The binder covered a largely hydrophobic patch on a fructose-2,6-bisphosphatase-like protein from Shewanella, where a helix and the loop after it lie beside β-strands, with charged side chains around the rim. All structures and binding outcomes here were predicted by computation, and none was measured.

Target sequence: MKILFCRHGETQWNKQGKLQGHLDSHLTLEGQCQARRLGIQLASHNPDLIFTSDLGRAMATATLANHNLNLPIESSPLLRERCFGELQGLHNSESQDLWGAYERRFIDNEMDIEGAESATDVLSRVQHFLKGLSYINVETLVVIGHGEWLRVIQNFFAGEQAWSNRQLLPGNCEIIEFNLQNFRLDALT

Starting minibinder, 66 residues: SDEEFAALLDPKARREFRRFLKMLERFLRDIKEVEDPRDAREITHMFSIDARWVARRIRKSIEEQR

The binder's third helix placed M46 and I49 in the middle of the patch, around target F51 and I136. Its second helix rested M23, R26 and D30 against target Y135.

## Trial 1

Predicted binding to the target fell after M23I/M46S/I49T, so the starting design stayed. Binder M46 had sat among target F51, F129, G132, L133 and I136, binder I49 over the adjoining strands, and binder M23 against target Y135. The variant could not be placed reliably. Two small polar side chains may have suited this greasy surface poorly.

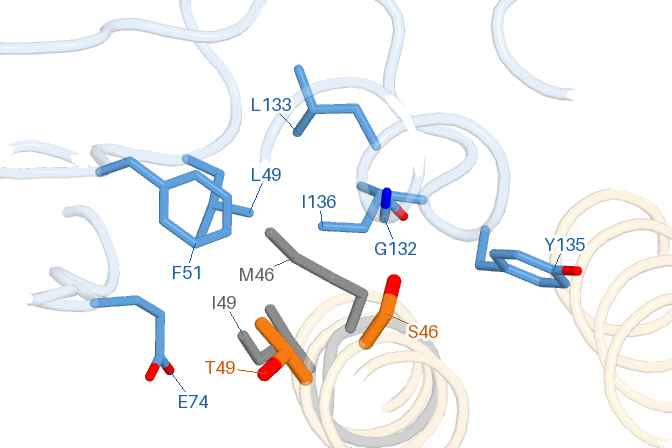
M46S/I49T overlaid on the earlier pose near target L49, F51 and I136, with old side chains gray, new ones orange and target residues blue. Each close-up shows one of several predicted models, with close polar atoms joined by dashes; the text follows the consensus of the predictions, so the two can differ.

## Trial 2

The R26N/F27H/M46F variant was predicted to bind less strongly than the start and was dropped. Binder R26 had hydrogen-bonded to target S134 and leaned on target Y135, which binder F27 grazed. No dependable pose emerged. Asparagine may have lacked arginine's reach, or a rigid ring may have fitted badly where methionine could bend.

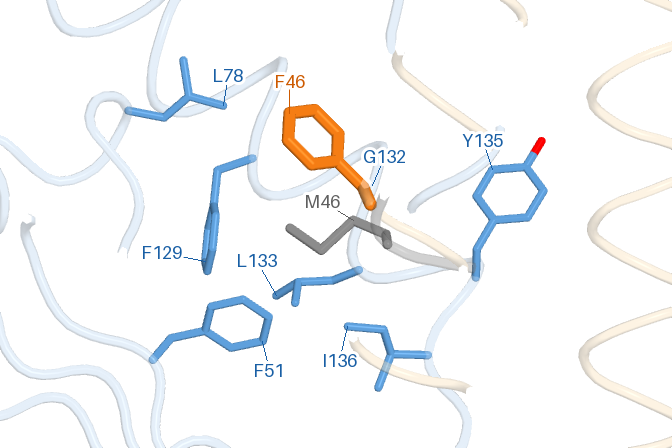
M46F overlaid on the earlier pose, among target F51, F129, G132 and I136.

## Trial 3

Under R26K/K12R/D50L, the modelled interaction was about the same, and the start remained the best design so far. Binder R12 gained a salt bridge to target D48. Binder K26 still lay against target S134 and Y135 but lacked arginine's hydrogen bonds, while binder L50 lost aspartate's bond to the target N137 backbone and only skimmed the surface. The gain and losses may have cancelled.

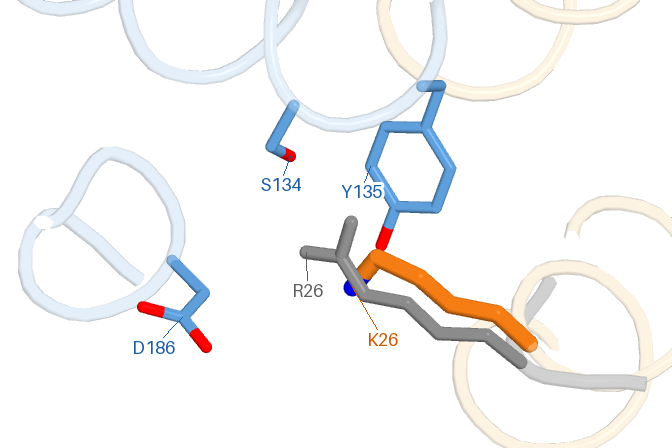
R26K beside target S134, Y135 and D186.

## Trial 4

The complex bearing M23I/R56W was computed to be looser than the starting one, and neither substitution was kept. Binder R56 had hydrogen-bonded to the backbone of target N70 and rested on target P72. Tryptophan may have been unable to reproduce that bond, but the new pose was uncertain, and the change beside target Y135 could also have mattered.

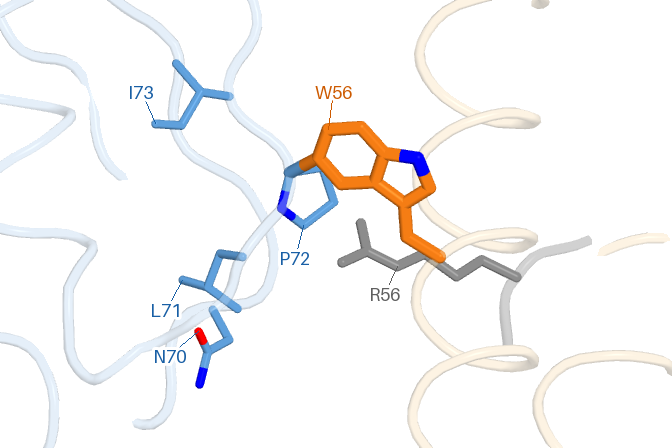
R56W beside target N70, L71, P72 and I73.

## Trial 5

Predicted binding was reduced after R15Q/R19Q/M46L, leaving the start in place. Binder R15 had brushed target E139, and binder R19 had lain against target N137. Leucine kept binder position 46 hydrophobic but added a branch. Without a trustworthy pose, that change of shape could not be separated from the loss of two positive charges.

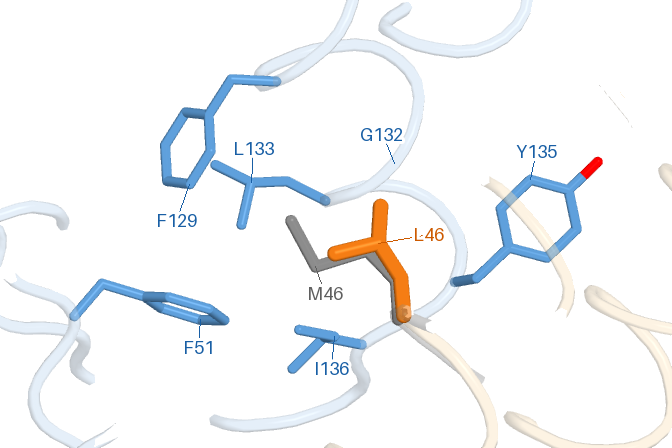
M46L overlaid on the earlier pose, with target F51, F129, L133 and I136.

## Trial 6

The F20L/E42F/I49M variant was expected to bind less strongly than the start and was set aside. Binder F20 had made no lasting target contact, binder E42 had touched target L78, and binder I49 had covered target L49, F51, E74 and I136. The variant's placement was unresolved, so contacts did not explain the loss.

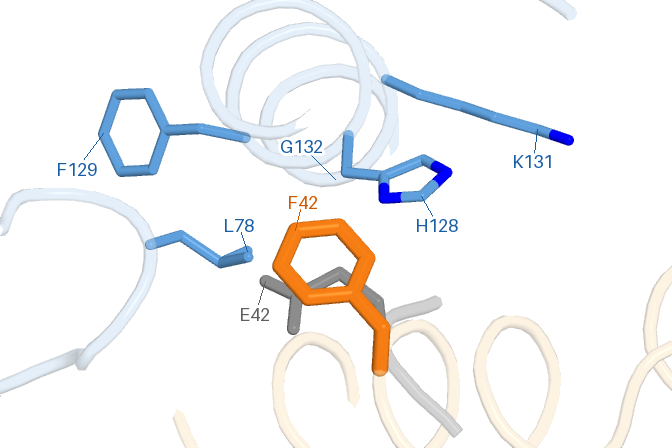
E42F near target L78, H128 and F129.

## Trial 7

With R19H/R56M, interaction was predicted to be disfavoured relative to the start, which was retained. The binder's two arginines had met target loops, one at N137 and the other at N70 and P72. No firm pose was found. Methionine's side chain cannot donate the hydrogen bond that went to target N70, a possible reason for the decline.

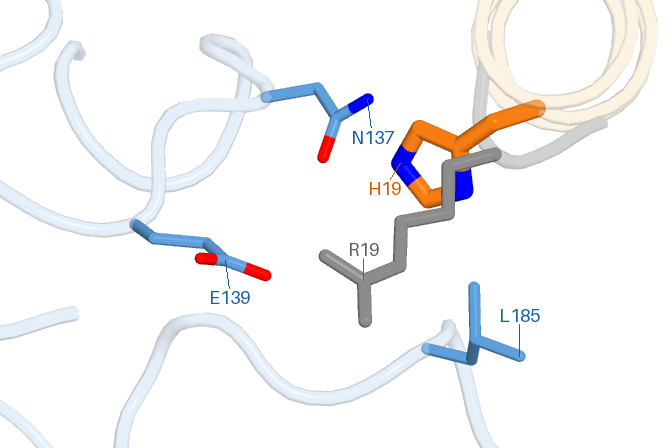
R19H near target N137, E139 and L185.

## Trial 8

The modelled complex bearing I49R/W53I was looser than the starting one, and the pair was discarded. Binder W53 had lain against target D48 and V138, and binder I49 against the hydrophobic strand surface. The new arrangement was unclear, but a long, charged side chain over target L49 and F51 was plausibly costly, even with target E74 nearby.

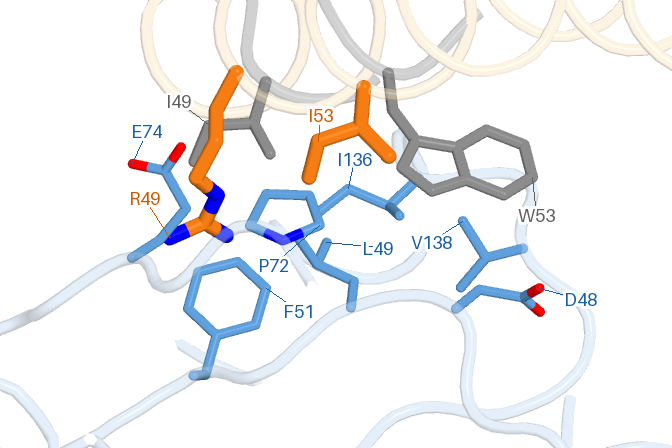
I49R/W53I overlaid on the earlier pose, with target D48, L49, F51, E74 and V138.

## Trial 9

Predicted binding improved greatly after D50Y/W53N, and this became the best design so far. Binder Y50 preserved aspartate's hydrogen bond to the target N137 backbone while extending its packing from target I136 to N137 and V138. Binder N53 made only light contacts where tryptophan had been. Elsewhere, binder K12 and R15 formed salt bridges with target E139, and binder R57 with target D48.

Tyrosine probably suited this loop because it offers both a broad ring and a hydrogen-bonding hydroxyl. Removing the tryptophan one helical turn away may have made room for it, though neither substitution was tested alone.

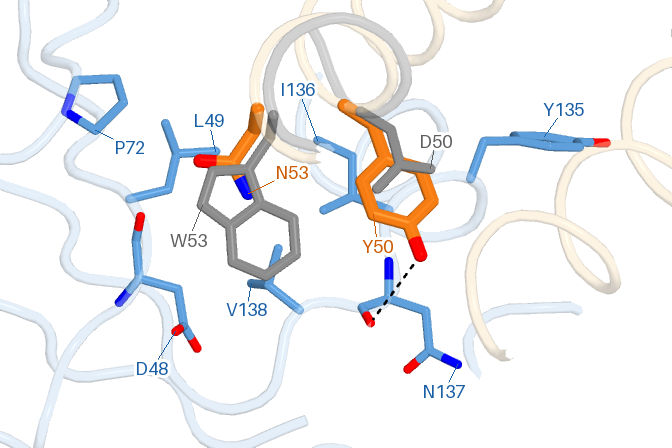
D50Y/W53N with target D48, I136, N137 and V138.

## Trial 10

The E42N/Y50F/R52S variant was predicted to bind far less strongly than the trial 9 design, which stayed. Binder F50 touched only target N137, without the hydrogen bond, and binder S52 lost arginine's salt bridge to target E74. The pose shifted, and binder K12 and R15 lost their salt bridges too.

New hydrogen bonds, from binder N42 to the target H128 backbone and from binder H45 to target E74, evidently did not compensate. The tyrosine hydroxyl, the arginine or both may have held the helix in position.

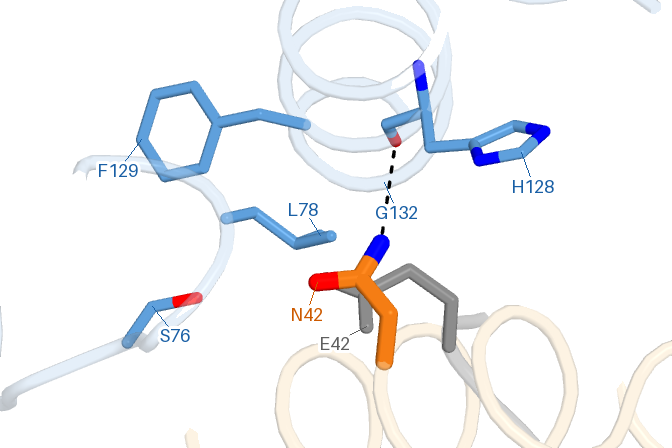
E42N beside target L78, H128 and F129.

## Trial 11

Under D39E/M46G/Y50W, the computed interaction was strongly disfavoured compared with the trial 9 design, and nothing was carried forward. Binder D39 had made a hydrogen bond to target H128 and a salt bridge to target K131. The variant had no reliable pose. Glutamate's extra length might have upset that pairing, glycine tends to destabilize helices, and tryptophan lacks tyrosine's hydroxyl.

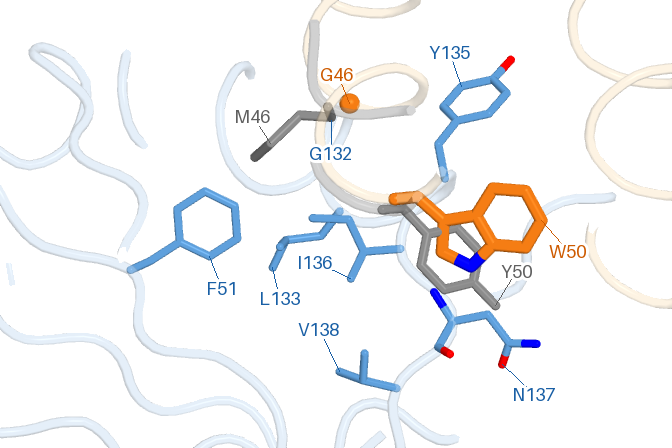
M46G/Y50W with target F51, G132, I136 and N137.

## Trial 12

The complex bearing E16Y/R19Y/Y50V was predicted to be much looser than with the best design so far, and was rejected. Binder E16 had sat near the like charges of target D48 and E139, while binder R19 had skimmed the target loop from N137 to E139. Any relief of repulsion was apparently outweighed. The pose was undetermined, but valine could hardly have replaced tyrosine's reach or hydrogen bonding.

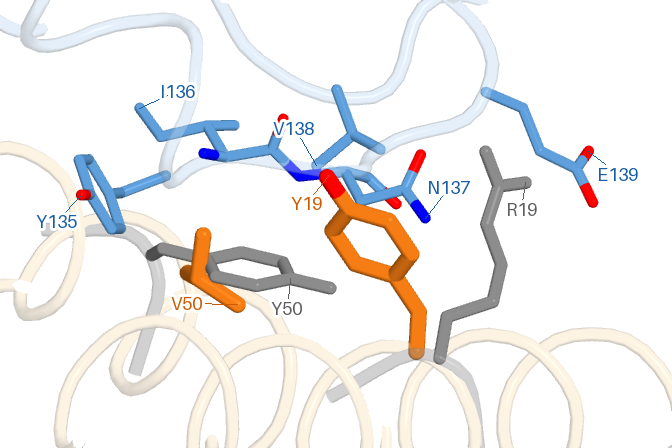
R19Y/Y50V overlaid on the earlier pose, beside target I136, N137, V138 and E139.

## Trial 13

Modelled binding dropped sharply after D30N/M46A, so the trial 9 design was kept. Binder D30 had touched and hydrogen-bonded to target Y135, and binder M46 had covered the hydrophobic centre. No convincing pose resulted. Neutral asparagine may have been a poorer partner for the tyrosine, or alanine may have left a gap in this setting.

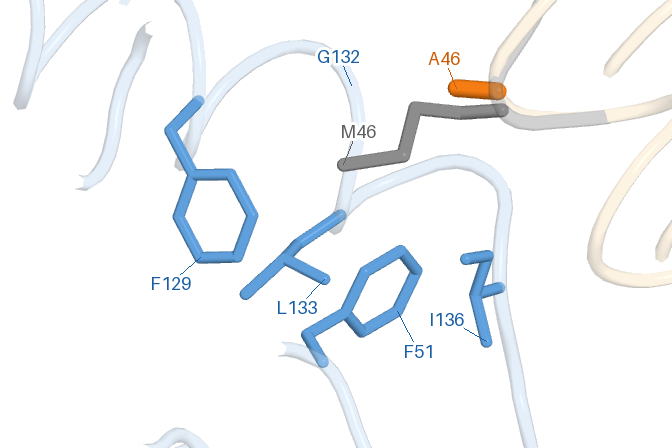
M46A overlaid on the earlier pose, among target F51, F129, G132, L133 and I136.

## Trial 14

The L24R/M46A/I49V variant was predicted to bind more strongly than the trial 9 design and replaced it as the best design so far. Binder A46 touched only target G132 and I136, while binder V49 kept isoleucine's contacts with target L49, F51 and E74. Binder position 24 had no persistent target contact before or after. Binder R38 now met target H128 and binder H45 hydrogen-bonded to target E74, although binder K12 and R15 lost their salt bridges.

Shrinking two neighbouring side chains together may have let the helix settle differently. Because M46A also appeared in trial 13, that loss suggests either that D30N was harmful or that alanine needed its companions here.

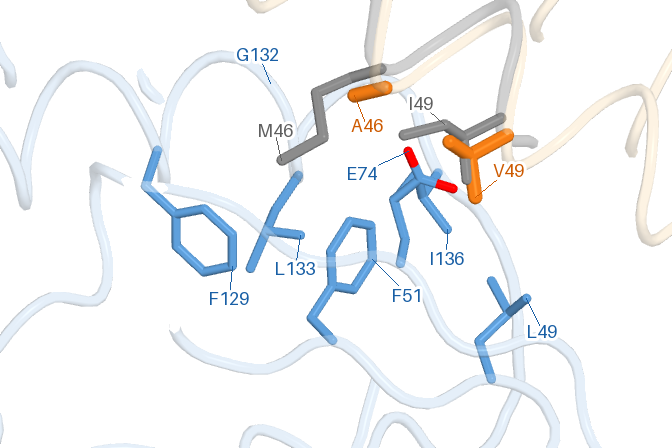
M46A/I49V with target L49, F51, E74, G132 and I136.

## Trial 15

With M23I/I43W, interaction was predicted to be disfavoured relative to the trial 14 design, and both substitutions were dropped. Each position kept its contact with target Y135, while binder I23 also reached target N137 and binder W43 reached target K131 and T189. However, binder D39 stopped packing against target K131, and binder H45 lost its hold on target E74. The bulky indole may have gained contacts at the expense of its neighbours' fit.

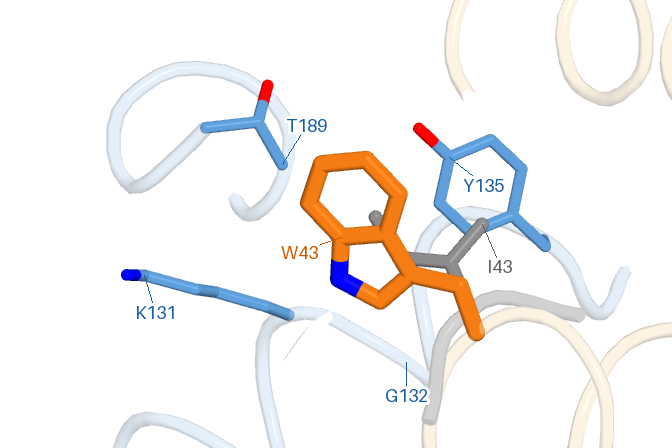
I43W near target K131, G132, Y135 and T189.

## What the predictions favoured

The best design overall came from trial 14. It carried L24R/M46A/I49V/D50Y/W53N and was predicted to bind far better than the start, with a confidently modelled interface.

Final sequence: SDEEFAALLDPKARREFRRFLKMRERFLRDIKEVEDPRDAREITHAFSVYARNVARRIRKSIEEQR

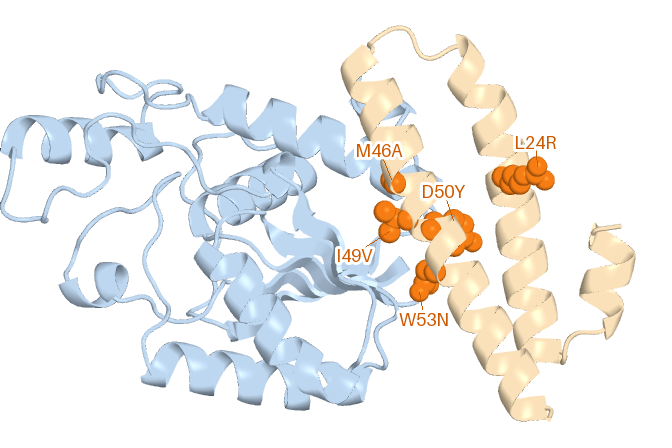
The whole final complex, with the target pale blue, the binder pale orange and side chains that differ from the start as orange spheres.

The predictions favoured tyrosine at binder position 50, covering target I136 to V138 and hydrogen-bonding to the loop's backbone, together with the smaller asparagine at binder position 53. Over the hydrophobic centre they favoured the compact, nonpolar binder pair A46 and V49. Binder M23, R26, F27, D30 and I43 surrounded target Y135, with aspartate supplying a hydrogen bond. At the rim, binder D39, R52 and R57 met opposite charges on target K131, E74 and D48, respectively.

Since substitutions always came in groups, what to avoid is less certain. The predictions leaned against polar or long side chains at binder position 49, serine, glycine, leucine or phenylalanine at 46, tryptophan at 43 and isoleucine at 23. They also favoured keeping binder D30, R52 and R56, and both the ring and the hydroxyl of Y50.